Side-chain preferences of a nanobody against a DUF2479 domain

The surface covered by the nanobody lay across several strands and adjoining loops of a DUF2479 domain-containing protein from Bacillaceae, where aliphatic side chains were interspersed with charged and polar ones. All structures were computed, and the effect of each sequence change was inferred from a predicted interface rather than measured.

Target sequence: MSEIKAGDNGTVLELLIRDKGAIVPLNGAIVDAVIKNGARRFVKQAVRIVDPANGICETLLTREDLANSGRYQIQGVVKYPSDGDKDFASDVVYFQVGYRI

Starting nanobody sequence: EVQLVESGGGLVQPGGSLRLSCAASGVTSSTNAMGWFRQAPGKGREFVATHYLFYGSGRTNYADSVKGRFTISRDNAGNSVYLQMNSLRAEDTAVYYCLFAEYNPRPGEGSKYYWGQGTQVTVSS

This is the structural model for those sequences.
């Protein structure tokens, strides 16, 4: 994920969902991506599942999402509706957002 | 608030076909998920198929038990989801529920789920 800059619009972020290092199968899952940049926290709801067997999903980041440079944290909240409303949080991963002049 | 209206259930012989429909009203999100789950008597609710909408583009996922027999699709407006069920078997007998996962209006919260009332599918000779 090099080359993301603050203020970029329409960046597609691909996620590999892991829990304790193991790939999380996403068959029948709903995944929300929780993103944190400093004190700022926001959620990309119902991200698109791309390859469920391999834990791959994607979300689109807007200019507002990427308003600041710096280090961003991202974590998947995985729900399986067939298991009631039970959920769990994935491992946290990081990406950098550079400056725009 | 999202409202879901399901239709298309019924009685069909093994090897037959049915098409389920679920219309959602109140949808405004460019990203959401719609899908079908089913519940047979005495069992828990099980995943059947999901369609994930991502800015006019979609991807589909199926339970292994229905792959090649069932097809999920979404209309052009993205407000309705369909389940084409071919080569039906007795074990497909269940109440089929439409699910919609949408944007939660409270900032920072995860998506909300909405369930339809269910439509009965019975596969019997």

Residues were numbered sequentially along each chain, without an antibody numbering scheme. Target residues are identified as such below, and all others belong to the nanobody. Each mutant was made from, and compared with, the best design so far.

In Gly58Ser/Gly110Ser, the CDR2 glycine had grazed target Arg48, and the CDR3 glycine had made a backbone hydrogen bond to target Gln45. The mutant was predicted to lose affinity. It could not be placed reliably on the target, so the cause remained unclear, and the starting design was kept.

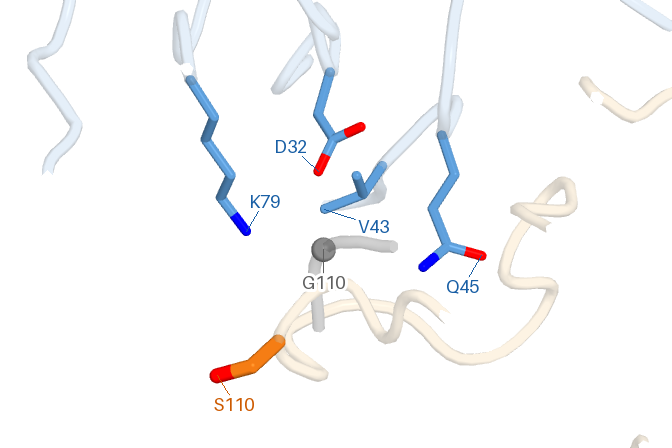
Gly110Ser beside target Asp32, Val43, Gln45 and Lys79, with the old side chain gray, the new one orange and target residues blue. Dashes in these pictures mark polar contacts in a single prediction; the description keeps to bonds found in a majority of the models.

Ser57Tyr/Ala101Ile replaced a CDR2 hydrogen bond partner of target Arg48 and a CDR3 methyl group resting on target Ile30. Predicted affinity decreased sharply, and no dependable pose emerged. Both substitutions added bulk where a small residue already reached the target, so crowding was plausible.

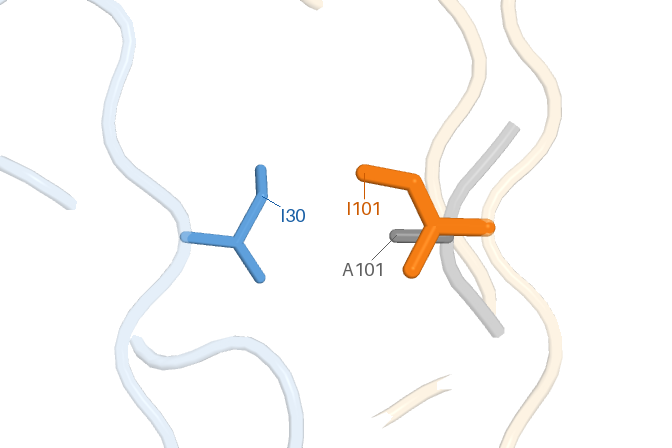
Ala101Ile beside target Ile30.

Phe54Leu/Tyr103Lys/Tyr113Ser removed three aromatic rings: Phe54 had lain against target Arg48, Thr59 and Leu60, Tyr103 against target Gln45, and Tyr113 against target Pro81. The nanobody became a tighter predicted binder, and all three substitutions were carried forward. Leu54 met target Arg48, Glu58 and Thr59, Lys103 still touched target Gln45, and Ser113 made no lasting contact. Ser111 gained a hydrogen bond to target Lys79, and Leu99 reached target Ile30. Removing the rings may have let the loops settle differently, although no single substitution could be credited.

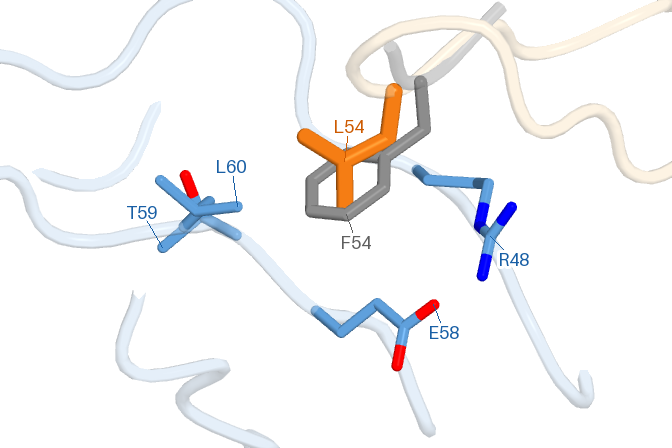
Phe54Leu among target Arg48, Glu58, Thr59 and Leu60.

Thr31Asn/Glu102Asp/Ser111Asn altered two residues that only brushed target Gln45, together with the CDR3 serine that bonded to target Asp32 and Lys79 through both backbone and side chain. The modelled complex was much weaker and its arrangement uncertain. Ser111 had the most to lose, as a longer amide might not reproduce the geometry of its hydroxyl.

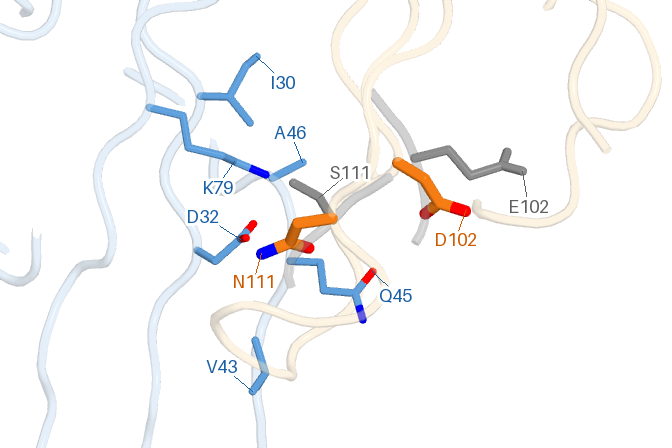
Ser111Asn and Glu102Asp, overlaid on the earlier pose, near target Asp32, Gln45 and Lys79.

In Tyr52Lys/Ala101His/Lys103Tyr, the CDR2 tyrosine had bonded to the backbone of target Ala29 while lying against target Arg48 and Ile49. The other two residues had touched target Ile30 and Gln45, respectively. The mutant was expected to lose much of its affinity, and its position was unresolved. Lysine may have set a positive charge beside the target arginine, while histidine again enlarged position 101.

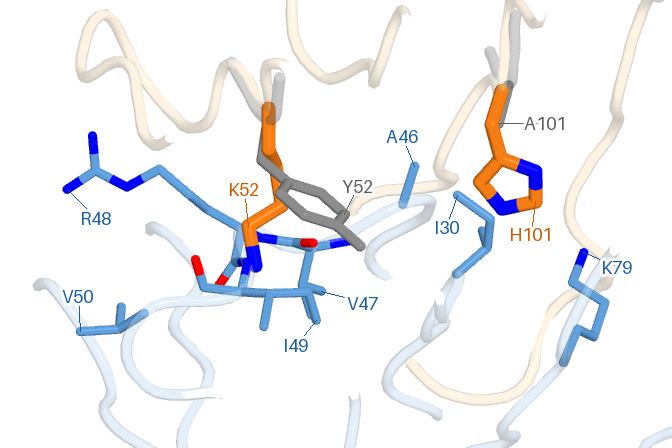
Tyr52Lys and Ala101His, overlaid on the earlier pose, near target Ile30, Arg48 and Ile49.

Leu54Tyr/Ser57Arg/Ser111Leu changed the leucine on target Arg48, Glu58 and Thr59, and the serines bonded to target Arg48 and to target Asp32 and Lys79. Computed affinity fell steeply, with no credible binding mode. Two bonding hydroxyls had gone, and Arg57 would probably have been repelled by its predecessor's partner.

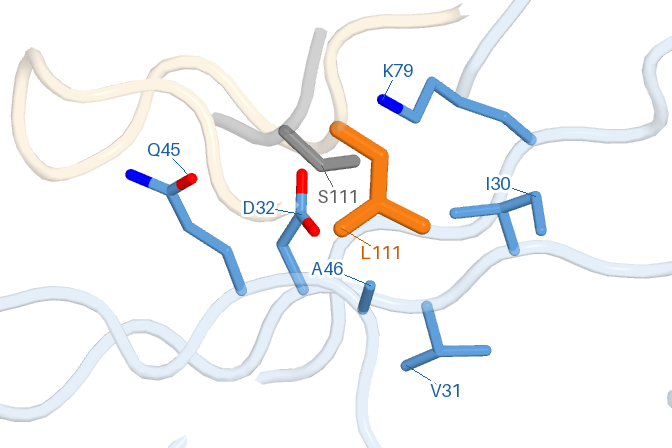
Ser111Leu, overlaid on the earlier pose, near target Asp32, Gln45 and Lys79.

Asn104Glu/Gly108Asp/Ser111Asp put acids at three CDR3 positions whose backbones had bonded to target Gln45, Arg41, and Asp32 and Lys79, respectively. The result was a far weaker predicted binder that could not be confidently positioned. Despite the basic target residues nearby, a carboxylate at 111 would have faced the like charge of target Asp32.

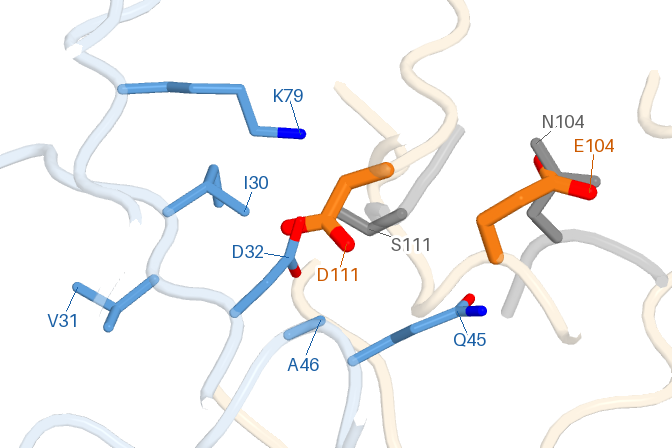
Ser111Asp and Asn104Glu, overlaid on the earlier pose, near target Asp32, Gln45 and Lys79.

In Asn104Val/Gly108Ala/Glu109Val, the glycine had made a backbone bond to target Arg41, and the other two had done so to target Gln45. The predicted complex was far weaker and poorly defined. Backbone bonds depend on loop shape, which two β-branched valines and the loss of a flexible glycine could have distorted.

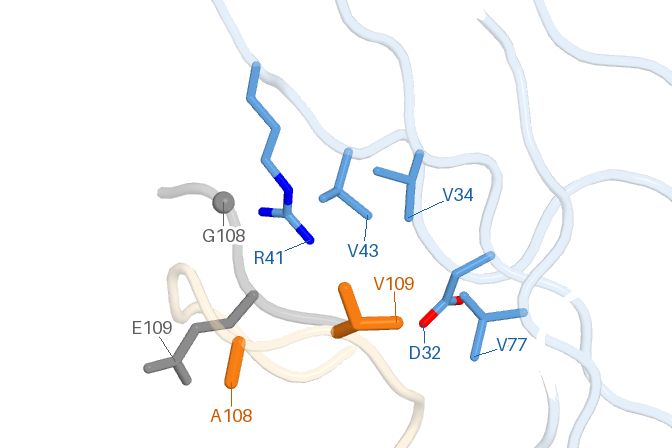
Glu109Val and Gly108Ala near target Val34, Arg41 and Val43.

Arg59Thr/Glu102Leu/Gly110Asp replaced an arginine lying against the like-charged target Arg48, a glutamate grazing target Gln45, and a glycine now skimming target Asp32, Val43 and Gln45. A large loss of affinity was predicted, without a trustworthy pose. Any relief of repulsion at 59 may have been outweighed by bringing Asp110 near target Asp32.

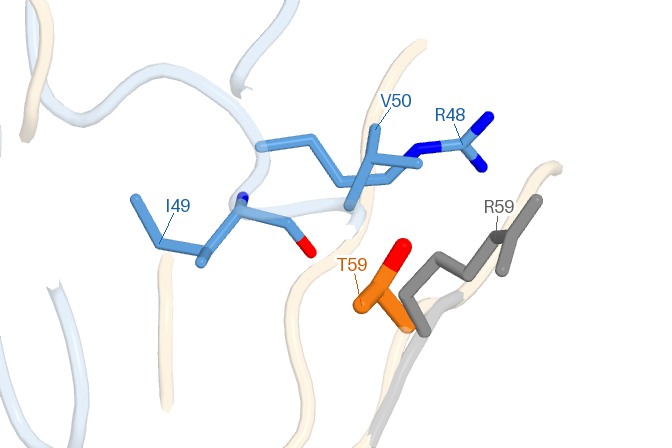
Arg59Thr, overlaid on the earlier pose, beside target Arg48, Ile49 and Val50.

Ala101Val/Gly108Pro/Gly110Ser changed the alanine on target Ile30, the glycine bonded to target Arg41 and the glycine near target Val43. Predicted affinity dropped markedly, and the nanobody found no settled placement. Proline restricts the backbone and lacks an amide hydrogen, while valine may have crowded position 101.

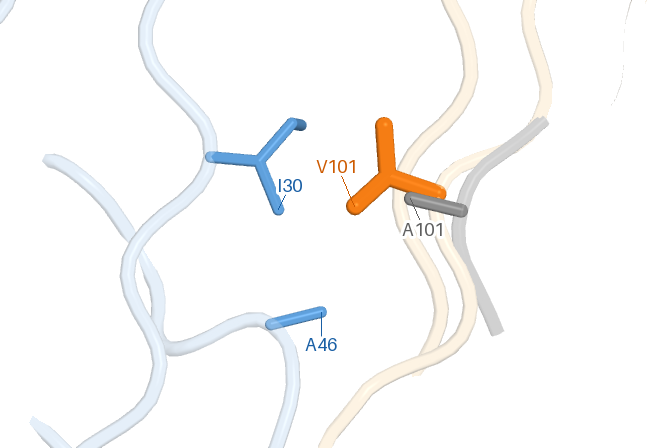
Ala101Val, overlaid on the earlier pose, beside target Ile30 and Ala46.

Thr31Leu/Tyr52Ile/Tyr55Trp replaced a CDR1 threonine at the margin of target Gln45 and Ala46, the tyrosine bonded to target Ala29, and the tyrosine on target Leu60. The nanobody became a much weaker binder in the prediction, with an uncertain pose. Like lysine before it, isoleucine lacked the ring and hydroxyl of Tyr52, a possible common cause.

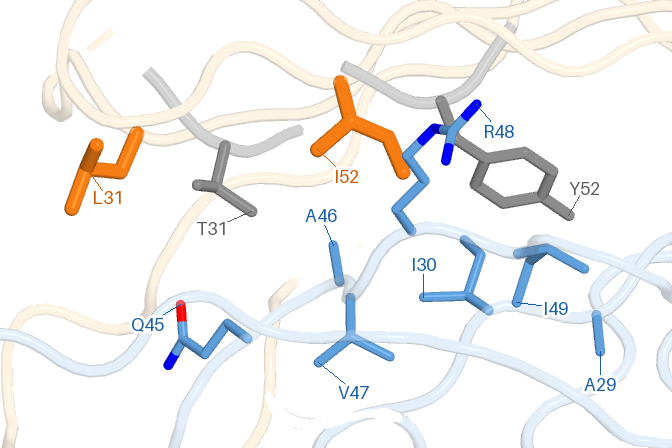
Tyr52Ile and Thr31Leu near target Ala29, Gln45, Arg48 and Ile49.

In Thr50Phe/Ser113Tyr, the CDR2 threonine had scarcely reached target Gly28, and the serine had no steady partner. The modelled complex was tighter, and this mutant became the best design so far. Phe50 covered target Gly28 and Ile30, while the restored Tyr113 lay on target Ile30 and Pro81 and bonded to the backbone of target Gly84. The rings probably buried more nonpolar surface, suggesting that the earlier gain had not required the loss of Tyr113.

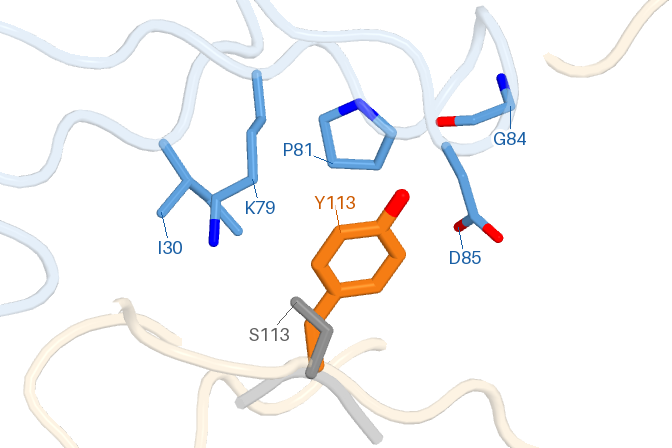
Ser113Tyr near target Ile30, Pro81 and Gly84.

Leu53Trp/Ser111Asn/Tyr113Ile changed a leucine glancing off target Arg48, the serine bonded to target Asp32 and Lys79, and the newly restored tyrosine. The mutant was predicted to lose substantial affinity. Trp53 added no real contact, and Ile113 touched target Ile30 and Lys79 but lost target Pro81 and Gly84. Asn111 bonded to target Asp32 and Gln45 but no longer to target Lys79, suggesting that an amide could not bridge the charged pair as serine had.

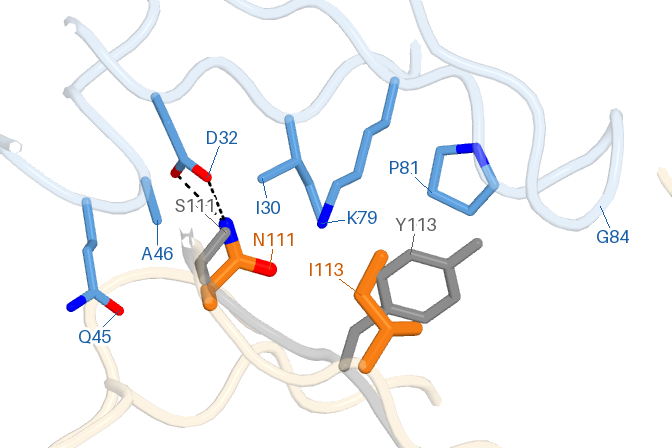
Ser111Asn and Tyr113Ile near target Ile30, Asp32, Lys79 and Pro81.

Tyr55Trp/Gly110Arg/Ser111Arg enlarged the residue on target Leu60 and the two adjacent residues near target Asp32. Expected affinity decreased greatly, and no reliable complex was obtained. Although arginine can pair with aspartate, two long cations probably fitted poorly so close to target Lys79.

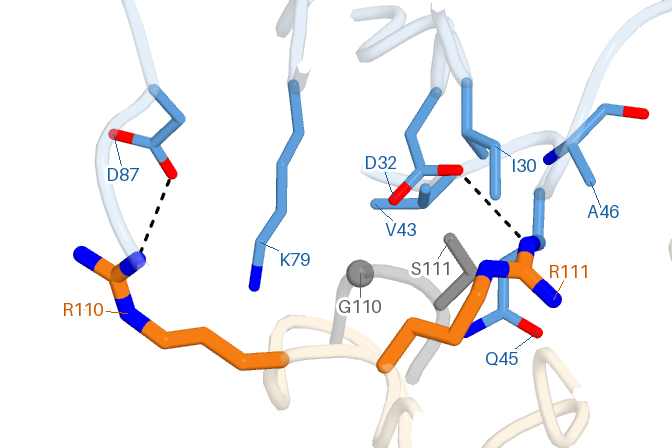
Ser111Arg and Gly110Arg near target Asp32, Val43 and Lys79.

In Asn32Gln/Arg59Phe, the CDR1 asparagine had bonded to the backbone of target Gln45 and touched target Ala46, while the arginine had lain on target Arg48 and Val50. The result was a weaker predicted binder. Gln32 lost the hydrogen bond, and although Phe59 covered target Arg48, Ile49 and Val50, Ser57 lost its bonds to target Arg48. The ring may have removed the repulsion at the cost of disturbing its neighbours.

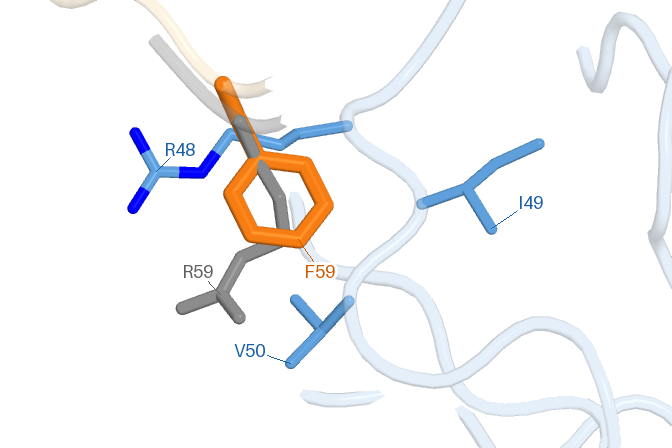
Arg59Phe beside target Arg48, Ile49 and Val50.

Phe50Leu/Leu54Met/Arg59Val replaced the ring on target Gly28 and Ile30, the leucine now spanning target Arg48 and Glu58 to Leu60, and the same arginine. The computed complex was tighter, and the substitutions were retained. Leu50 kept only target Gly28, but Met54 extended to target Val12, Val59 preserved the packing on target Arg48 and Val50, and Asn61 gained a bond to the backbone of target Ile49. Longer reach and relief from like charge plausibly outweighed the loss of one bond each from Ser111 and Tyr113.

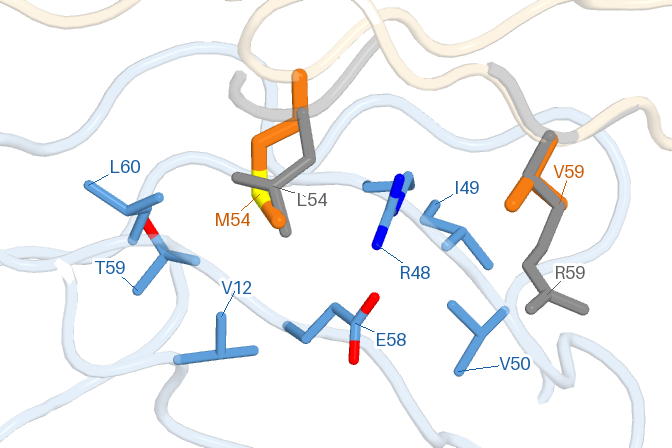
Leu54Met and Arg59Val near target Val12, Arg48, Val50 and Leu60.

In Leu99Lys/Asn104Ser, the CDR3 leucine had rested on target Pro81, and the asparagine had made a backbone bond to target Gln45. A large loss of affinity was predicted. Yet Ser104 kept that bond, and Lys99 touched target Ile30 and Pro81 and formed a salt bridge with target Asp85. The contacts explained this poorly, although Tyr113 left target Pro81, and partly burying a charge may have been costly.

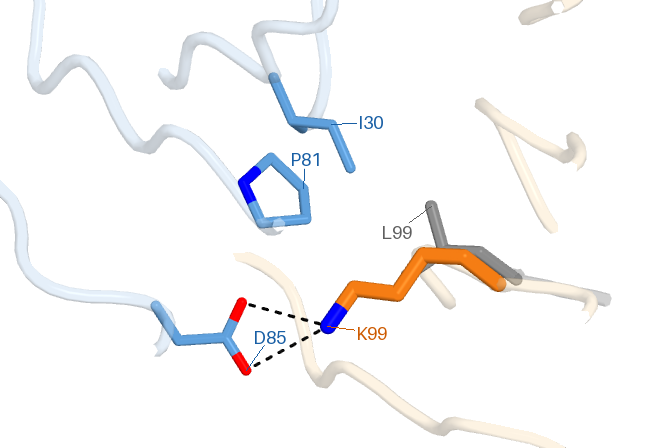
Leu99Lys near target Ile30, Pro81 and Asp85.

Val59Leu/Gly110Met/Tyr113Asn changed the valine on target Arg48 and Val50, the glycine skimming target Asp32, Val43 and Gln45, and the tyrosine on target Ile30, Lys79 and Pro81. Predicted affinity increased, and the mutant was adopted. Leu59 kept the same partners and Asn113 made only glancing contact, whereas Met110 packed against target Asp32, Val34, Val43 and Val77. Filling this valine-rich patch was the likeliest source of the gain, though it was not tested alone. Mutants with serine, aspartate or arginine here may have suffered from polarity rather than size, or from their accompanying substitutions.

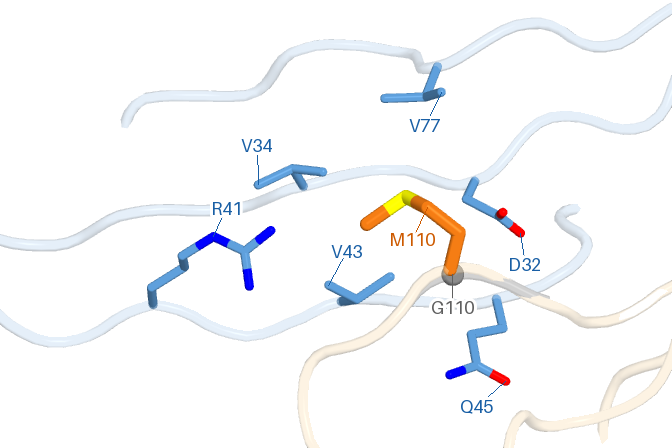
Gly110Met among target Asp32, Val34, Val43 and Val77.

That mutant, Thr50Leu/Phe54Met/Arg59Leu/Tyr103Lys/Gly110Met/Tyr113Asn relative to the start, was the best overall. Its interface was modelled with confidence, and it was predicted to bind far better than the starting nanobody.

Final sequence: EVQLVESGGGLVQPGGSLRLSCAASGVTSSTNAMGWFRQAPGKGREFVALHYLMYGSGLTNYADSVKGRFTISRDNAGNSVYLQMNSLRAEDTAVYYCLFAEKNPRPGEMSKNYWGQGTQVTVSS

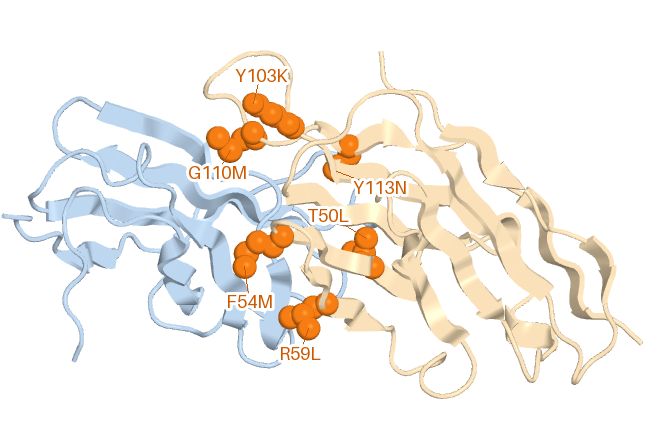
The final complex, with the target pale blue, the nanobody pale orange and side chains that differ from the start as orange spheres.

Because every mutant combined substitutions, preferences at single positions remained inferences. In CDR2, the predictions favored Tyr52 and Ser57 as hydrogen bond partners for target Ala29 and Arg48, Tyr55 on target Leu60, a flexible nonpolar chain at 54 reaching target Val12, and an aliphatic residue at 59. In CDR3, they favored Ser111 between target Asp32 and Lys79, methionine at 110 over the target valines, a small Ala101 on target Ile30, and Leu99 on target Pro81, which framework Phe37 and Trp115 also covered. Position 113 accepted several kinds of side chain. The changes to avoid, on these predictions, were positive charge near target Arg48, negative charge near target Asp32, added bulk at 57, 101 or 111, and substitutions at 104, 108 or 109 that might reshape the backbone bonded to target Arg41 and Gln45.